Designing a minibinder for a LytTR family transcriptional regulator DNA-binding domain-containing protein from Atopobiaceae

Target sequence: MEVRVIEEKGRRSIAVRVLSAPGDGRAAALARRISLLDGRVSGYPAGGPERRLVALADIVLFEVAETRARMLLRSGEELESTLRLCEIETALEGSEFVRVSRQIIVNFALVRTIRPELAGRLTLRLENGCEVLVTRTYVSAIRRRLEMGDSYEKR

Starting binder sequence: NIDEELAAWGRWFRRLIARAERELERVESEDPDSPEAVRLRRQLRRVRRFFMLLLDEYERVQAA

Computed backbone of the complex, before any changes:
């Protein structure tokens, strides 16, 4: 895959074009990942085919639903994603979104309480009132995510 | 014991914040507008917010 940066006079915004052979599904997958980096994601209401473009800041969590992820919005609305949870996690690395179990990615900007539990676990309560239990394995990953000066530590 | 878990988390956050503050001070003295300084400020804001959420939980438990 070739990647180039082209500077154009008078351009106000970054544009990305993905060039591929007709029918190459890898191009569409790449474009979706790039859109997520731009702070937008497409979601589908359960009752219809119309896609909605959603700001990441409005998403409380992603969770596994069948084969794809589902997103829960601050409004209380649920939308389905075309991405799997692992694809979302990769695209959102370094953001406010953190994977806290095999089934859930949480927007840490919308966490409202943190309650330590026995056995090294945590309970997170989110803006929408949902509570998520974080097991010890994922608590360790959260600690590493929060450490800013320990990039030199070995695991 | 929940009190021990809370205390351990509090010590961890305090050490993390202190380390992050020292690193930010060093990076800012070199270039306050560097991408690293921007990243550290954002991360420190996040860590401080979570520490405050933990302290709020501690106060709730003590008031009960």

All structures and binding effects described here are computed predictions, and none has been measured.

Problem: Is the binder's L54M variant predicted to improve on the running best, for now the starting design?

Solution: Yes, an improvement. In the binder's second helix, L54 rests on target P116, while M54 also reaches target I114. The longer, flexible methionine probably fits this nonpolar stretch of strand better. The swap is kept.

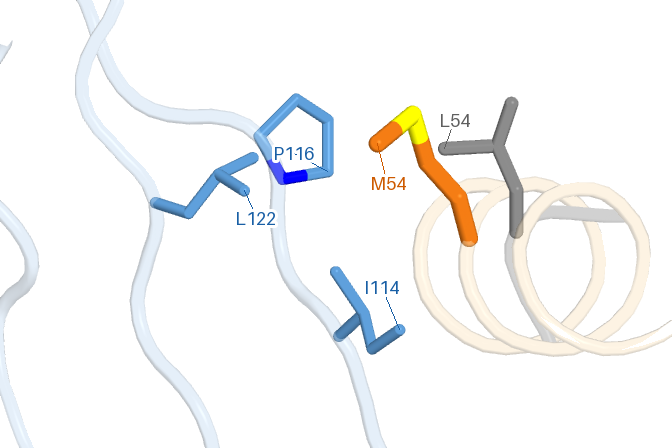
L54M beside target I114, P116 and L122, with the old side chain gray, the new one orange and target residues blue. Each close-up shows one of several predicted models, with close polar atoms joined by dashes; the text counts only contacts that most of the models share.

Problem: In what direction, if any, would N1K, E5Q, E36L and E57A together move predicted binding?

Solution: Sharply downward, with no reliable placement on the target. Binder E57 had lain along target T113, I114 and R115, forming a salt bridge with the arginine, and binder E5 had leaned on target L118. Alanine offers neither glutamate's reach nor its charge, though the other swaps may share the blame.

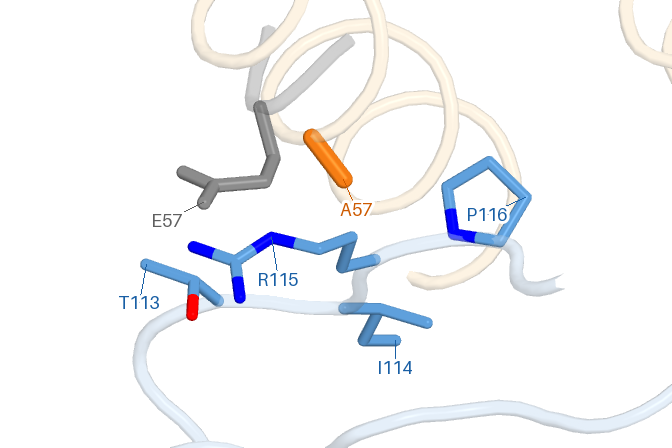
E57A overlaid on the earlier pose, near target T113, I114, R115 and P116.

Problem: Assuming a variant with L6F, V38H, R39G and V61E were built, would it be expected to beat the running best?

Solution: Most likely, yes. In the binder's first helix, F6 settles against target P116, which leucine only grazed. In the second, E61 gains a salt bridge with target R115. H38 makes no lasting contact, and G39 only skims the target, as R39 did. The ring against proline and the new charge pair are plausible contributors, though neither is tested alone. All four swaps carry forward.

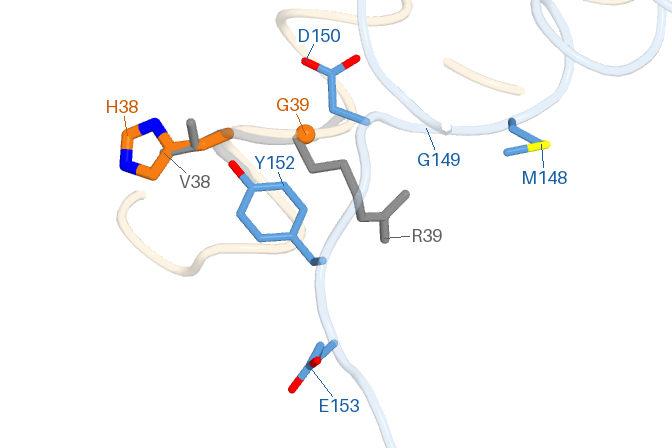
R39G and V38H near target M148, G149, D150, Y152 and E153.

Problem: Does the F50R swap tend to improve or spoil predicted binding?

Solution: It spoils it badly, leaving no dependable pose. Binder F50 sits against target F108, I114 and L146, where a loop, a strand and a helix meet. Arginine would put a charge into this oily patch, which likely explains the loss.

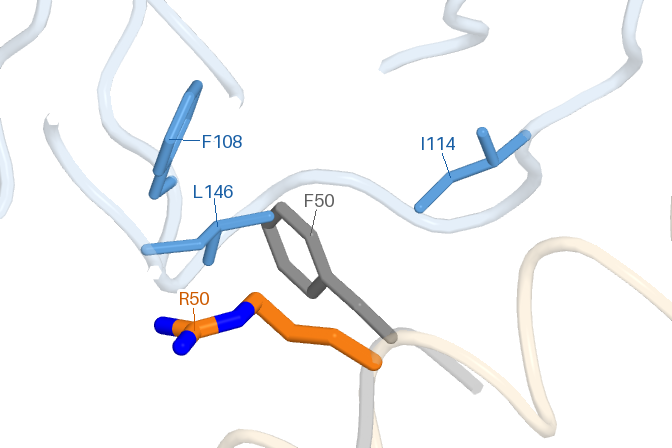
F50R overlaid on the earlier pose, with target F108, I114 and L146.

Problem: Is the R46G variant predicted to be a stronger or weaker binder than the running best?

Solution: Weaker. Binder R46 forms salt bridges with target E96 and D150 and leans on L146, despite lying near the target's like-charged R145. Glycine gives up these contacts and can loosen a helix. In this setting the arginine appears useful, and it stays.

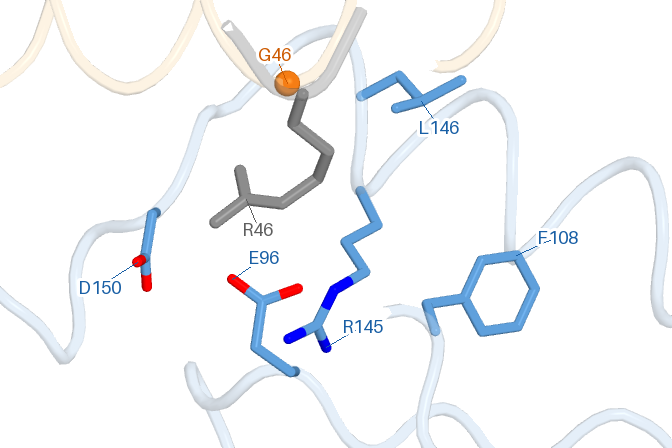
R46G with target E96, F108, R145, L146 and D150.

Problem: Are I2V, M54R, E57K and E61Y together predicted to improve on the running best?

Solution: No, a large step backward, and the binder's position becomes uncertain. Binder E57 and E61 had both paired with target R115. Lysine would repel it and tyrosine cannot form a salt bridge, while binder R54 brings a charge to target I114 and P116. Any of these could matter, as could shortening binder I2 beside target E117.

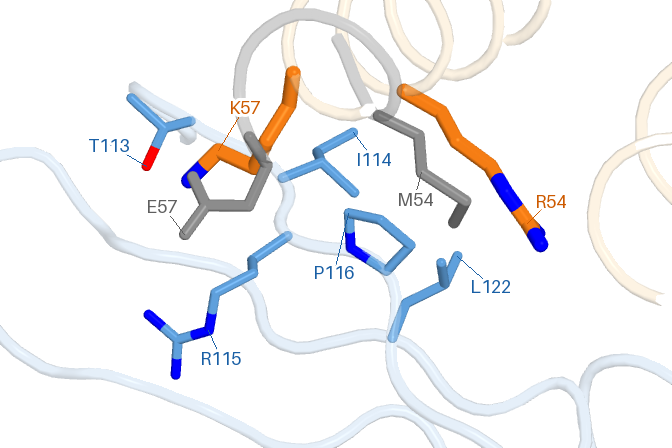
E57K and M54R near target T113, I114, R115, P116 and L122.

Problem: Which way, if any, would E5R, F6Y, R19I and E57D move computed binding?

Solution: Far downward, with no trustworthy pose. Binder E5 and R19 had touched the target only lightly. Y6 adds a hydroxyl to the ring that meets target P116, and D57 keeps its charge but has less reach toward target R115. These modest changes offer no clear explanation for so large a fall.

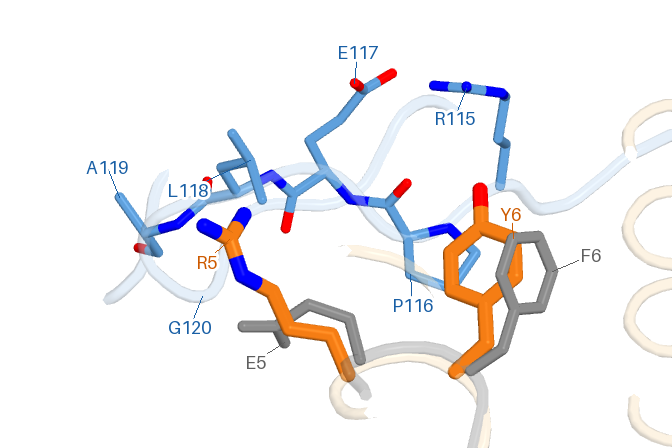
E5R and F6Y overlaid on the earlier pose, along target R115 through G120.

Problem: If a variant with I2S, E5K, F6M and R46E were built, would it be expected to beat the running best?

Solution: Probably not; it would fall far short, and no convincing complex emerges. Binder R46E puts a negative charge where arginine had paired with target E96 and D150, inviting repulsion. The binder also trades away I2 at target E117 and the F6 ring at P116, so the charge reversal is only one suspect.

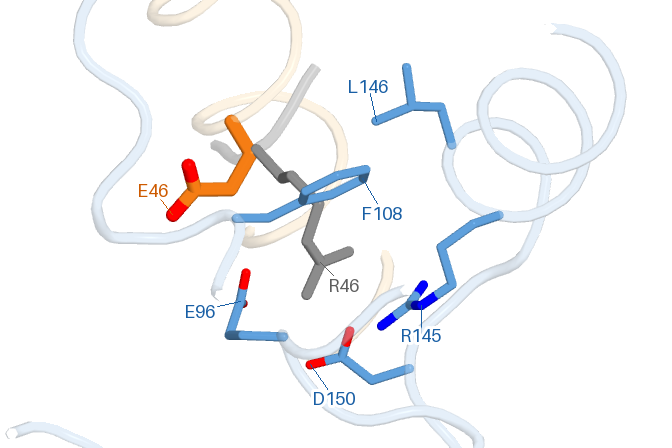
R46E overlaid on the earlier pose, with target E96, F108, R145, L146 and D150.

Problem: Do I2A, E5A, E36D and R60K tend to improve or spoil modelled binding?

Solution: They spoil it considerably, and the binder shifts on the target. Binder A2 loses isoleucine's contact with target E117, and A5 brushes less of the strand than glutamate did. Binder positions 36 and 60 lose their faint contacts with target K154 and T113. Trimming the start of the first helix may remove an anchor, though no swap is isolated.

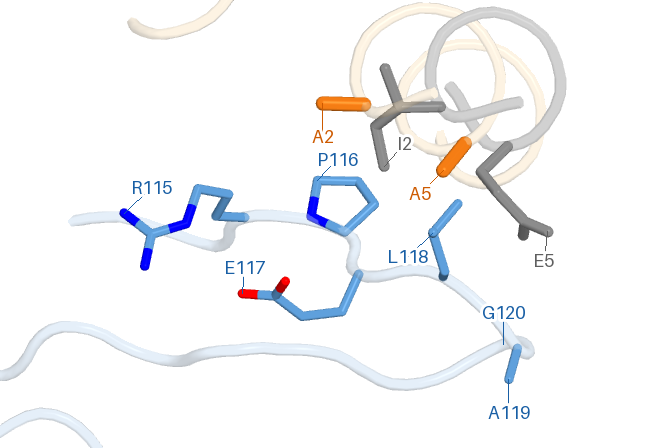
E5A and I2A beside target R115 through G120.

Problem: Is a variant with N1Y, W9Q, W12Q and M54V predicted to bind more strongly or more weakly than the running best?

Solution: Much more weakly, without a credible pose. Binder W9 had spanned target P116, L122, V139 and R143, while W12 covered R143, L146 and E147. Small, polar glutamines are unlikely to replace those broad rings. Valine also shortens the side chain at binder position 54, so the tryptophans' share remains an inference.

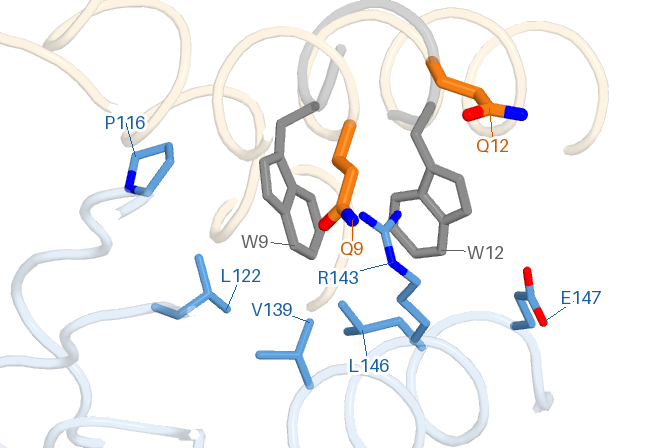
W9Q and W12Q overlaid on the earlier pose, with target P116, L122, V139, R143, L146 and E147.

Problem: Is the combination of N1D, W12P, P35V and F50W predicted to be an improvement on the running best?

Solution: No, a major setback, with no settled binding position. Proline removes binder W12's ring from the target helix and tends to break the binder's own helix. Tryptophan at binder position 50 may crowd target F108, I114 and L146. Binder N1 and P35 had scarcely met the target, making them less obvious causes.

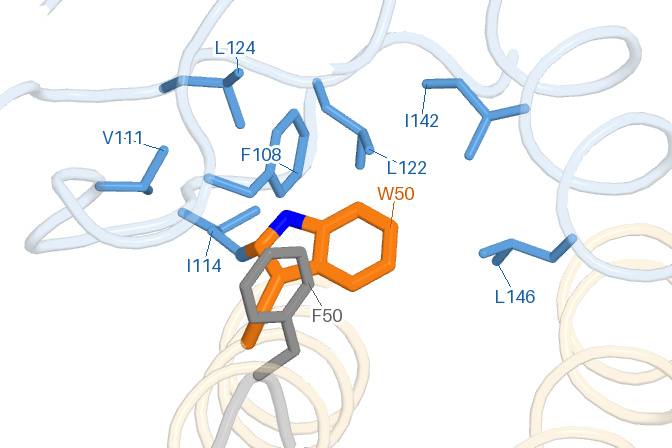
F50W among target F108, V111, I114, L122, L124, I142 and L146.

Problem: In what direction, if any, would F6L, L53D, M54F and R60F move predicted binding?

Solution: Steeply downward. Binder L53 had nestled against target V111, R112 and I114, whereas D53 meets only T113. Binder L6 and F54 still reach target P116, but F54 misses I114. Binder R49 also loses hydrogen bonds to the backbone of target F108 and A109. A short, charged aspartate plausibly disturbs this region, though it does not arrive alone.

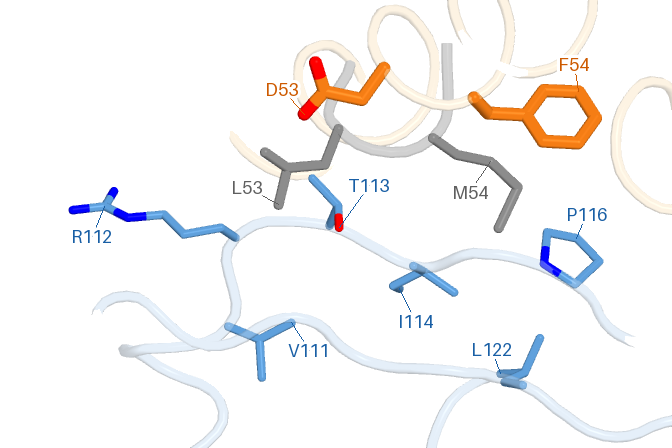
L53D and M54F near target V111, R112, T113, I114, P116 and L122.

Problem: Assuming a variant with D3E, A20V, R46G and M52A were built, would it be expected to beat the running best?

Solution: Probably not; they would be about even. Binder positions 3, 20 and 52 make no steady target contact before or after. G46 again forfeits the salt bridges, while binder F13 and F50 gain packing on target L146 and I142, respectively. That may offset the loss seen with R46G alone, so the arginine seems helpful but dispensable. The running best stands.

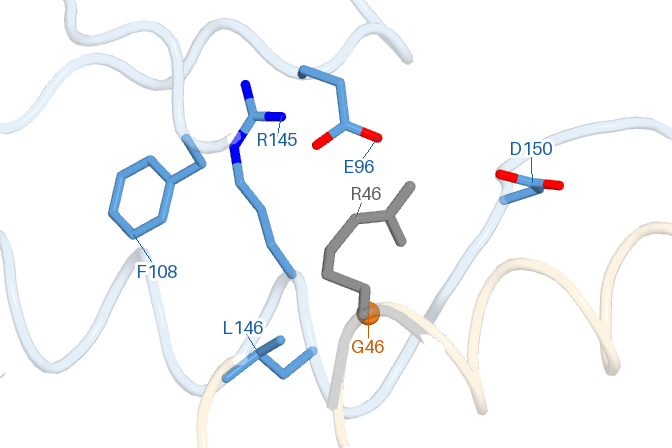
R46G with target E96, F108, R145, L146 and D150.

Problem: Does V27A tend to improve or spoil predicted binding?

Solution: It seems to do neither. This position in the binder's first helix lies away from the target, and neither valine nor alanine holds a contact there. V27 stays.

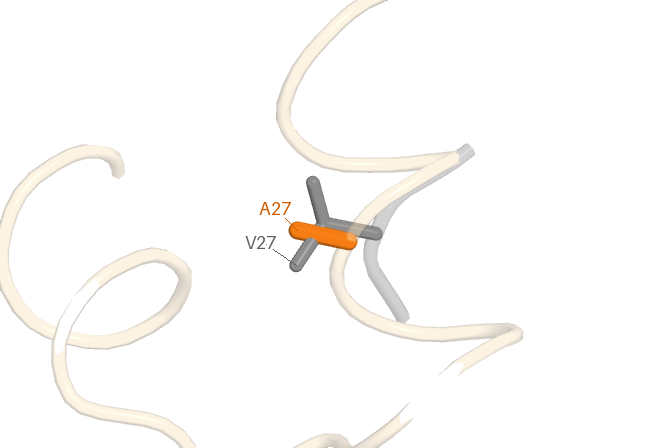
V27A, with no target residue near enough to be drawn.

Problem: Would E5L, F6Y, R42W and R49Q give a stronger or weaker predicted binder than the running best?

Solution: A far weaker one, whose placement is unresolved. Binder R49 had hydrogen-bonded to the backbone of target F108, A109 and V111, a network that shorter, neutral glutamine may not sustain. Binder W42 cannot keep arginine's salt bridge with target D150. F6Y appears in a second poor variant, but never alone, so the cause stays open.

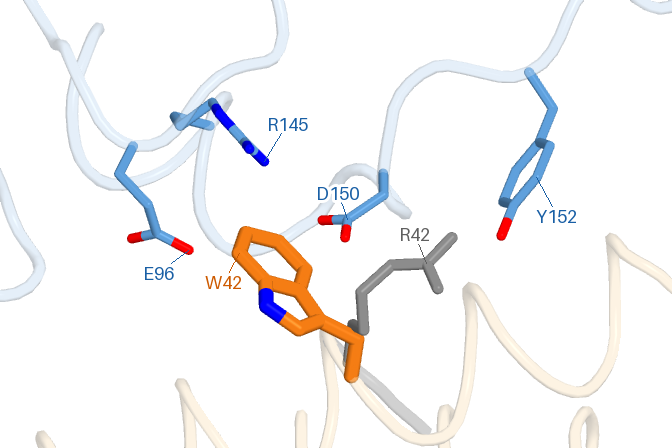
R42W overlaid on the earlier pose, near target E96, R145, D150 and Y152.

Problem: Are F13L, R42V, M52A and E57Q together predicted to improve on the running best?

Solution: Yes, an improvement. Binder Q57 still lies against target R115 without a salt bridge, and V42 gives up target D150, so neither charge pair appears essential. Binder L13 grazes target L146 as phenylalanine did, and position 52 stays clear of the target. Binder E5 now packs against target P116, and binder R46 gains hydrogen bonds to the backbone of target G94 and S95. These adjustments may explain the gain, although binder M54 loses target I114. All four swaps are kept.

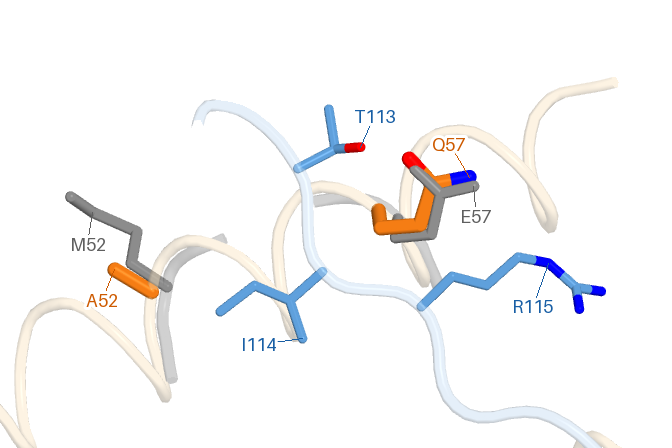
E57Q and M52A near target T113, I114 and R115.

The best design overall carries L6F, F13L, V38H, R39G, R42V, M52A, L54M, E57Q and V61E. It is predicted to bind far better than the start, with a confidently modelled interface.

Final binder sequence: NIDEEFAAWGRWLRRLIARAERELERVESEDPDSPEAHGLRVQLRRVRRFFALMLDQYEREQAA

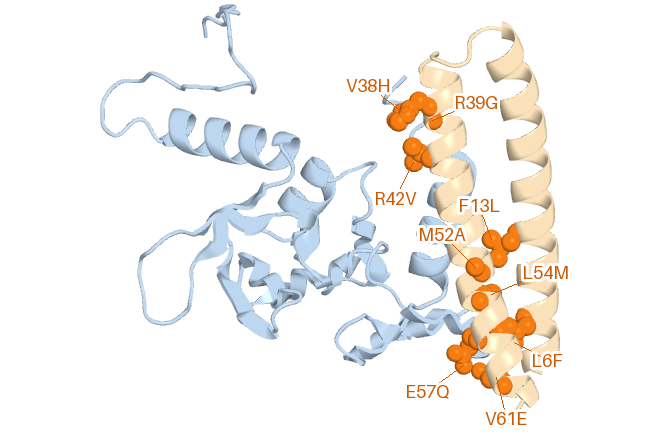
The final complex, with the target pale blue, the binder pale orange and side chains that differ from the start shown as orange spheres.

The predictions favor a nonpolar core that covers the target's I114 and P116 strand and its L146 helix. The binder's first helix supplies broad rings at F6, W9 and W12, flanked by I2 and L16. The second supplies F50 against target F108, I114, I142 and L146, supported by V47, L53 and a flexible methionine at 54.

Around that core, the predictions favor long polar side chains. Binder R49 and Q43 bond to the target backbone, R46 pairs with target E96, and glutamine at 57 and glutamate at 61 meet target R115.

The clearest thing to avoid is arginine at binder position 50, and glycine at 46 also hurts when introduced alone. Evidence from combined swaps further cautions against charges at 53 or 54, replacing the tryptophans, shrinking I2, and placing like charges opposite target R115 or E96.